# Swapping nanobody side chains against Culp2

The nanobody covered a surface of Culp2, a probable carboxylesterase from Mycobacterium bovis, built from helices and loops. Tryptophans and aliphatic side chains lay there alongside polar and charged residues. All structures and outcomes here were computed predictions of the interface, and none was measured.

Target: GYPGAVAPATAACPDAEVVFARGRFEPPGIGTVGNAFVSALRSKVNKNVGVYAVKYPADNQIDVGANDMSAHIQSMANSCPNTRLVPGGYSLGAAVTDVVLAVPTQMWGFTNPLPPGSDEHIAAVALFGNGSQWVGPITNFSPAYNDRTIELCHGDDPVCHPADPNTWEANWPQHLAGAYVSSGMVNQAADFVAGKLQ

Starting nanobody: EVQLVESGGGLVQPGRSLTLSCAASGSFYIFSIDGWYRQAPGKQRELVAAIGFVRQTDADSVKGRFTISRDNAKNSIYLQMNSLRPEDTALYYCARRDLFSPPYIYWGQGTQVTVSS

A model of the two together, with the target as the first chain:
Amino acid sequence: GYPGAVAPATAACPDAEVVFARGRFEPPGIGTVGNAFVSALRSKVNKNVGVYAVKYPADNQIDVGANDMSAHIQSMANSCPNTRLVPGGYSLGAAVTDVVLAVPTQMWGFTNPLPPGSDEHIAAVALFGNGSQWVGPITNFSPAYNDRTIELCHGDDPVCHPADPNTWEANWPQHLAGAYVSSGMVNQAADFVAGKLQ
Amino acid sequence: EVQLVESGGGLVQPGRSLTLSCAASGSFYIFSIDGWYRQAPGKQRELVAAIGFVRQTDADSVKGRFTISRDNAKNSIYLQMNSLRPEDTALYYCARRDLFSPPYIYWGQGTQVTVSS
Repeated sequence: GYPGAVAPATAACPDAEVVFARGRFEPPGIGTVGNAFVSALRSKVNKNVGVYAVKYPADNQIDVGANDMSAHIQSMANSCPNTRLVPGGYSLGAAVTDVVLAVPTQMWGFTNPLPPGSDEHIAAVALFGNGSQWVGPITNFSPAYNDRTIELCHGDDPVCHPADPNTWEANWPQHLAGAYVSSGMVNQAADFVAGKLQ
Repeated sequence: EVQLVESGGGLVQPGRSLTLSCAASGSFYIFSIDGWYRQAPGKQRELVAAIGFVRQTDADSVKGRFTISRDNAKNSIYLQMNSLRPEDTALYYCARRDLFSPPYIYWGQGTQVTVSS
């Protein structure tokens, strides 16, 4: 057989799928952090790992991203119920992911919340440079993700390590995608997620 | 586009209290980080206090004396200033920023606070 070699009109379900929201102003796709994370994860598992790039302008429209991510998760839960989903994001994309996983009702342009039971399809969550210290971690609002979320903050990144805001400009380079890749945090996240996909 | 209008400044004696208010136009946004800054003559503008959705912080120079708050329904930001000292004399500015866009800050016009005996 060839479980992953389905004709283009009817794609086979992957074993796992990373559903990733890129950072602000990155071109369409999963961005620098997302690409490095998926590459690292694929190298650590003997599984077919699919990728979905959340479709949104990546400017200030978190709601567009959240609605797209939520719709895709629901579509996968229906068409590929055994696929292990891995939502995640970097910077603005981490905020997109926060909204999808933490907000159970329609709010602030997010009109398509995940239905109850969606957590059964989500094996792991990977968040880079997330604003959780300012808005609360998703596990405060959705405890089902408590043991399956990795949230990584590089050094003094002011988005996720709030210090004296007078230092934000000086510390901003620690938030940049290159810092997350070069620091090894992408591999750390991939190790964690690989463990959850076993 | 956000417009910010401060009010509540004035002349006050040392040891007294004052409340600053800031009215913001537009809609509430969960990732807005609002703040109060001040600028004394000849000095750089410095942060006094900042507030996000679940967290607030203040500068060491005002710790325990000033409290920032936010009324999301009225889209308004407040600074309660207690135990005022002459060194708190400054032009106070309300500011709003997106957590993920640190160089882009909306500024108010400022309101003067003068603390003198």

Numbering ran sequentially along each chain, without an antibody scheme. Each trial was built on, and compared with, the best design so far, called the reference.

## Trial 1: phenylalanine 28 to tyrosine, serine 101 to tyrosine

Weaker binding was computed for the two tyrosines. Binder Tyr28 lay against target Trp108, as phenylalanine had. Tyr101 lost serine's hydrogen bond to target Arg24 and only grazed it, a plausible cost despite gains elsewhere. Neither swap was kept.

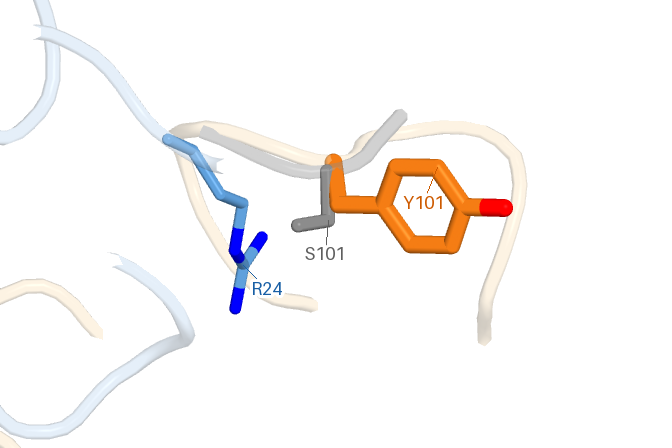
Serine 101 to tyrosine beside target Arg24, with the old side chain gray, the new one orange and the target blue. These views use one predicted model apiece and draw its polar contacts as dashes; only those that persist from model to model count as bonds in the text.

## Trial 2: arginine 55 to lysine, aspartate 98 to histidine, proline 102 to alanine, proline 103 to threonine

As modeled, this set appeared to leave binding about the same. The pose shifted, with binder Lys55 meeting target Val135 and Gly136, and Thr103 reaching target Glu169. Target Arg24 lost its salt bridge to binder position 98 and its hydrogen bond to Ser101. Gains and losses may have cancelled, and the reference stayed.

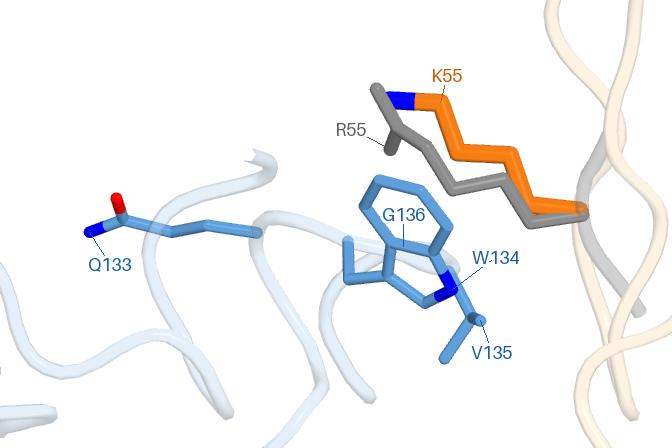
Arginine 55 to lysine near target Trp134, Val135 and Gly136, with the old binder laid onto the new pose.

## Trial 3: arginine 55 to lysine, arginine 97 to lysine, phenylalanine 100 to tyrosine, proline 102 to valine

With these swaps applied, binding was expected to weaken. The nanobody could not be placed reliably on the target, so no contacts explained the result. The set was dropped.

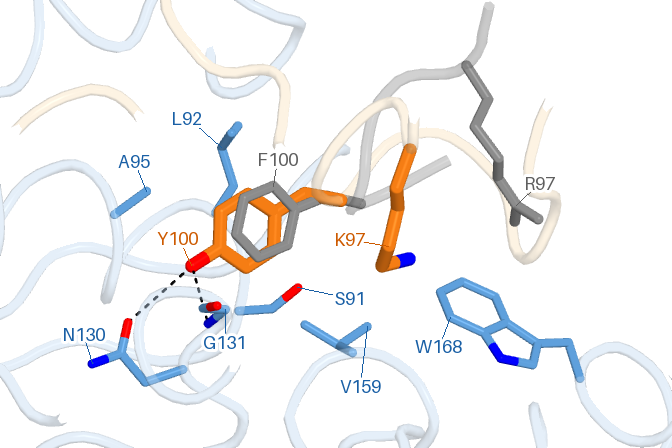
Phenylalanine 100 to tyrosine and arginine 97 to lysine, with target Leu92, Val159 and Trp168.

## Trial 4: arginine 55 to lysine, phenylalanine 100 to tyrosine

Predicted affinity came out roughly flat for this pair, and the reference stood. Binder Lys55 preserved arginine's packing. Tyr100 stayed among target Ser91, Leu92, Ala95 and Val159, adding hydrogen bonds to Asn130 and the Gly131 backbone. Losing binder Asp98's salt bridge may have offset them.

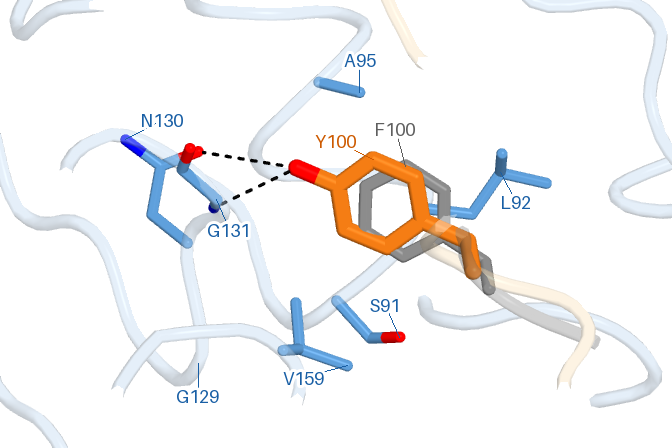
Phenylalanine 100 to tyrosine among target Ser91, Leu92, Asn130 and Gly131.

## Trial 5: phenylalanine 53 to asparagine, arginine 55 to lysine, threonine 57 to valine, proline 102 to alanine

This nanobody was predicted to bind more avidly than the reference, and replaced it. Binder Asn53 retained the backbone pairing with target Trp134 and added a hydrogen bond to the Val135 backbone, suggesting that a small amide suited this stretch. Ala102 touched target Trp168 as well as Trp172, while Lys55 kept arginine's partners and Val57 made only glancing contact. No single swap could take the credit.

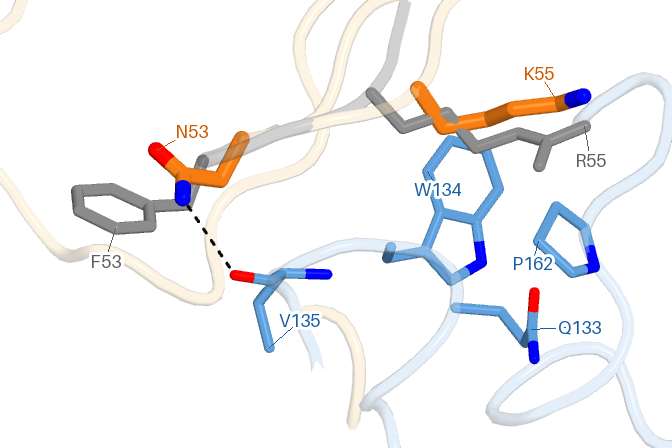
Arginine 55 to lysine and phenylalanine 53 to asparagine, with target Trp134, Val135 and Pro162.

## Trial 6: phenylalanine 31 to leucine, aspartate 98 to histidine

The variant behaved as an improved binder in the prediction, and both swaps were carried forward. Binder Leu31 still met target Ile62 and Val135 but no longer reached Ala95. His98 exchanged the salt bridge for packing against target Arg24 and a hydrogen bond to Asn60. Histidine's ring can both pack and hydrogen-bond, which may have suited these polar loops.

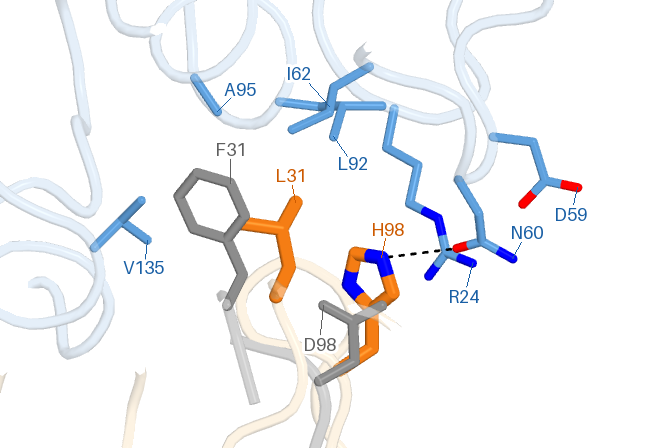
Phenylalanine 31 to leucine and aspartate 98 to histidine, with target Arg24, Asn60, Ile62 and Val135.

## Trial 7: tyrosine 29 to serine, arginine 97 to lysine, phenylalanine 100 to tyrosine, alanine 102 to glutamate

The computation gave weaker binding, so these swaps were discarded. Binder Tyr29 had rested on target Asn60 and bonded to its backbone, whereas the shorter serine made no lasting contact. That loss perhaps outweighed Tyr100's new hydrogen bond to target Gly131. Lys97 and Glu102 stayed against target Trp168 and Trp172, respectively.

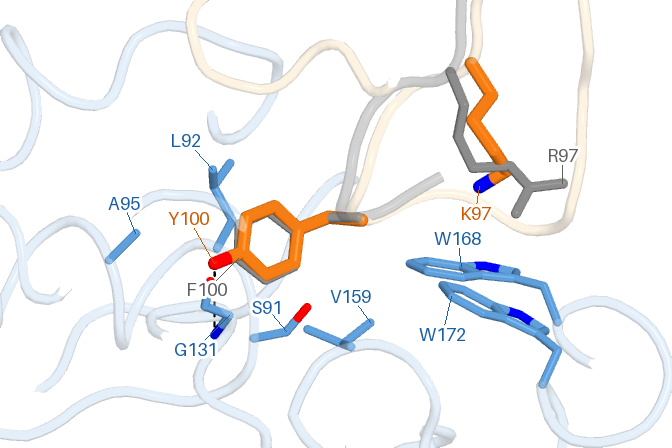
Phenylalanine 100 to tyrosine and arginine 97 to lysine, with target Gly131, Trp168 and Trp172.

## Trial 8: leucine 31 to phenylalanine, alanine 102 to proline

Modeled together, these two reversions appeared to impair binding, and neither was retained. Binder Phe31 regained target Ala95, and Pro102 remained on target Trp172. However, binder His98 lost its packing with target Arg24 and its hydrogen bond to Asn60, so the cost may have been indirect.

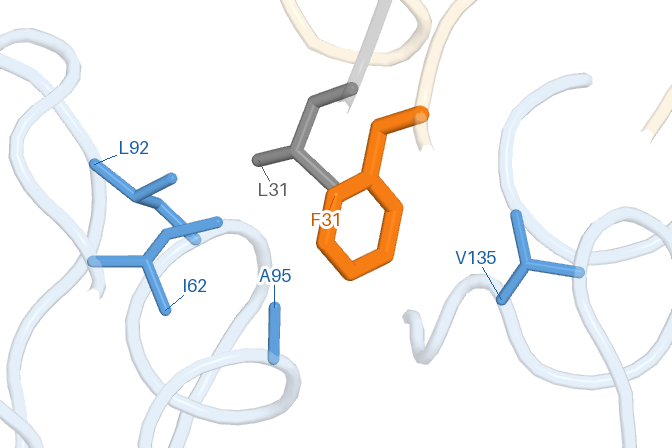
Leucine 31 to phenylalanine among target Ile62, Leu92, Ala95 and Val135.

## Trial 9: tyrosine 29 to serine, arginine 97 to lysine, phenylalanine 100 to tyrosine, isoleucine 105 to aspartate

When this set was applied, predicted binding probably weakened, and the reference was unchanged. Binder Ser29 again let go of target Asn60, while Tyr100 again bonded to target Gly131. Lys97 kept its partner and Asp105 had no stable one. Binder Asn53, Val54 and His98 also lost packing, leaving several possible causes.

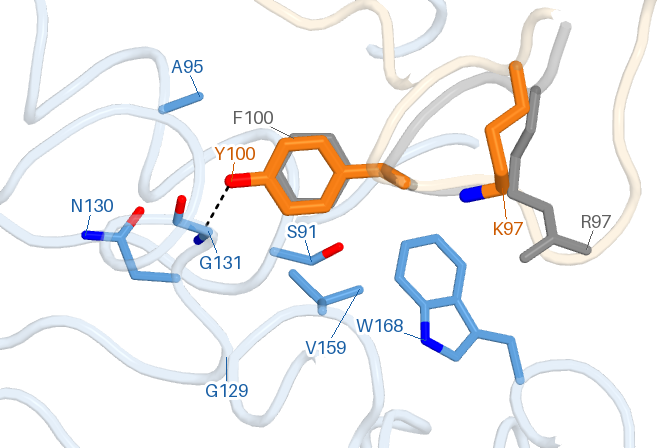
Phenylalanine 100 to tyrosine and arginine 97 to lysine, with target Ser91, Gly131 and Trp168.

## Trial 10: serine 32 to aspartate, tyrosine 104 to proline, isoleucine 105 to aspartate

Predicted affinity went up, making this the reference. The contacts did little to explain why: binder Pro104 only brushed target Glu169, and neither aspartate engaged the target consistently. Elsewhere, binder Ile30 gained target Val135, Leu99 lost target Val159, and binder Asp60 approached the like-charged target Asp164. An effect on loop shape was one possibility.

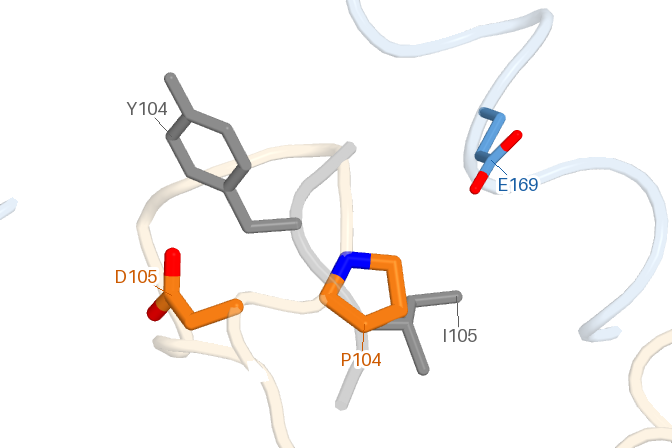
Tyrosine 104 to proline and isoleucine 105 to aspartate, with target Glu169.

## Trial 11: leucine 31 to histidine, asparagine 53 to phenylalanine

The nanobody with this pair was expected to bind far less avidly than the reference, and was set aside. Binder His31 packed more closely than leucine had, but placed a polar ring among nonpolar target Ile62, Ala95 and Val135. Phe53 gave up the hydrogen bond to target Val135, and binder Tyr29 lost target Asn60. Either swap could have contributed.

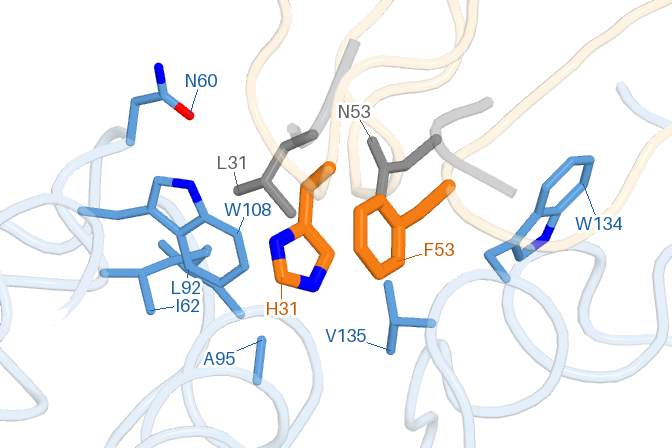
Leucine 31 to histidine and asparagine 53 to phenylalanine, with target Ile62, Ala95, Trp134 and Val135.

## Trial 12: arginine 97 to lysine

The lysine variant behaved as a slightly better binder in the model and became the reference. Binder Lys97 lay against target Trp168 as arginine had, and binder Leu47, Ala50 and Val57 now joined it. The slimmer side chain may have let them close around that ring. This suggested that lysine alone had not caused the earlier setbacks, although those backgrounds differed.

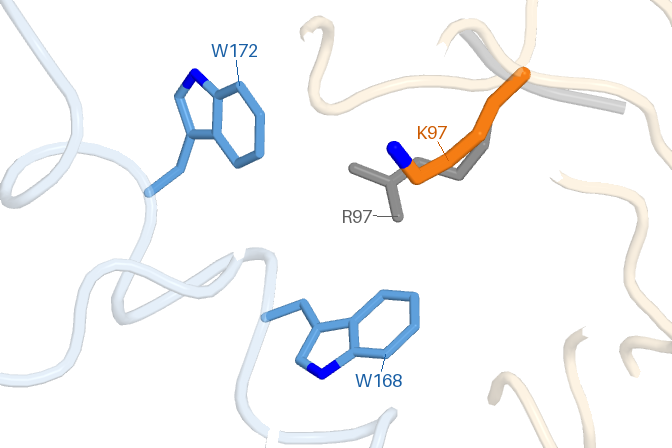
Arginine 97 to lysine beside target Trp168 and Trp172.

## Trial 13: tyrosine 29 to asparagine, alanine 50 to phenylalanine, glycine 52 to isoleucine, valine 54 to tyrosine

Much weaker binding was computed for these swaps, and none was kept. Binder Phe50 and Ile52 pressed against target Trp134, but Tyr54 lost valine's backbone pairing with it, and binder Ile33 lost its packing there. The added bulk may have crowded CDR2. In CDR1, Asn29 touched target Asn60 without tyrosine's hydrogen bond.

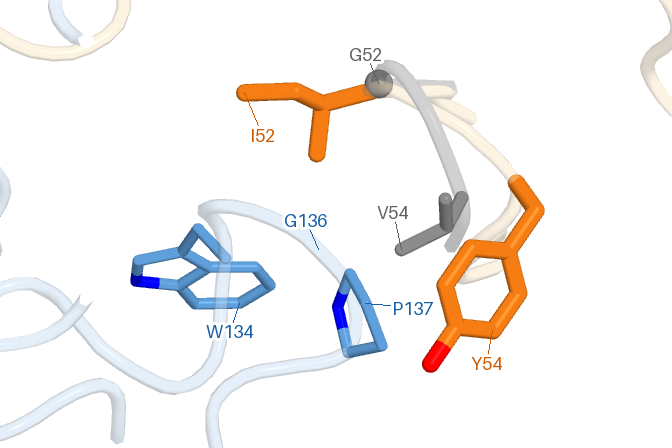
Valine 54 to tyrosine and glycine 52 to isoleucine near target Trp134 and Gly136, with the old binder laid onto the new pose.

## Trial 14: lysine 55 to glycine, phenylalanine 100 to glycine, alanine 102 to proline

In the model, this combination appeared to leave binding essentially unaffected, so the reference remained. Binder Gly100 gave up the ring's packing and formed a backbone hydrogen bond to target Arg24. Gly55 only skimmed target Val135, and Pro102 stayed on target Trp172. The pose was different, so this did not show that Phe100 was dispensable in the original arrangement.

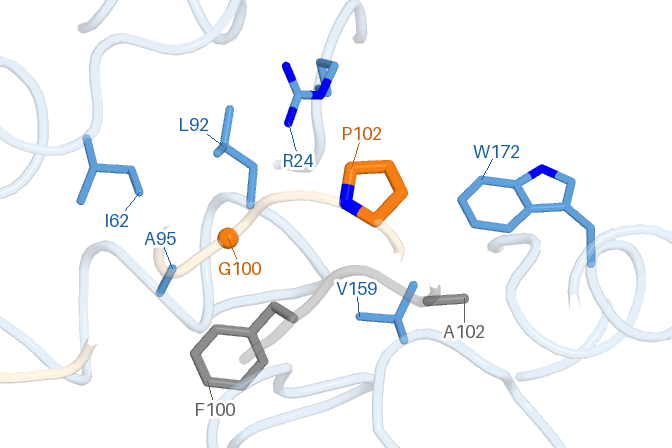
Phenylalanine 100 to glycine and alanine 102 to proline near target Arg24, Leu92 and Trp172, with the old binder laid onto the new pose.

## What the predictions favored

The best design came from trial 12 and was predicted to bind far better than the start. It combined the swaps from trials 5, 6, 10 and 12, and its interface was modeled with confidence.

Final nanobody: EVQLVESGGGLVQPGRSLTLSCAASGSFYILDIDGWYRQAPGKQRELVAAIGNVKQVDADSVKGRFTISRDNAKNSIYLQMNSLRPEDTALYYCARKHLFSAPPDYWGQGTQVTVSS

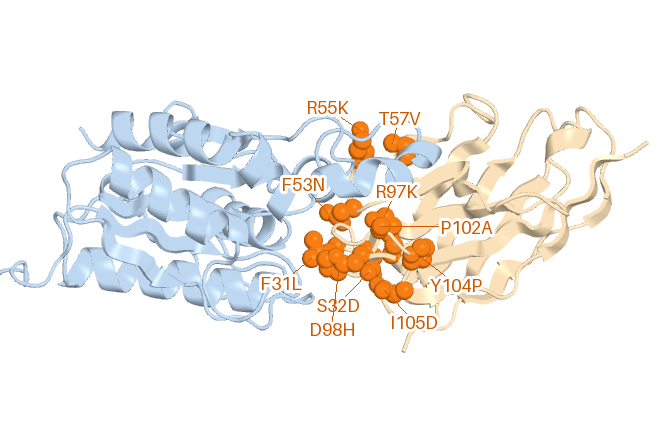
The final complex, with the target pale blue, the binder pale orange and side chains that differ from the start as orange spheres.

The predictions favored a compact CDR2, with binder Asn53 and Val54 bonded to the target backbone around Trp134. Target Trp168 was surrounded by binder Leu47, Ala50, Val57 and the long chain of Lys97. In CDR3, aromatic Phe100 sat among target Leu92, Ala95 and Val159, polar His98 spanned target Arg24 and Asn60, and small Ala102 met target Trp172. CDR1 supplied Tyr29, long enough to bond to target Asn60, and aliphatic Leu31 against target Ile62.

The swaps to avoid, all judged in combinations, were added bulk at binder positions 50, 52 and 54, histidine 31 together with phenylalanine 53, shorter side chains at 29, and tyrosine at 101. Tyrosine at 100 added hydrogen bonding, but no design carrying it improved predicted binding.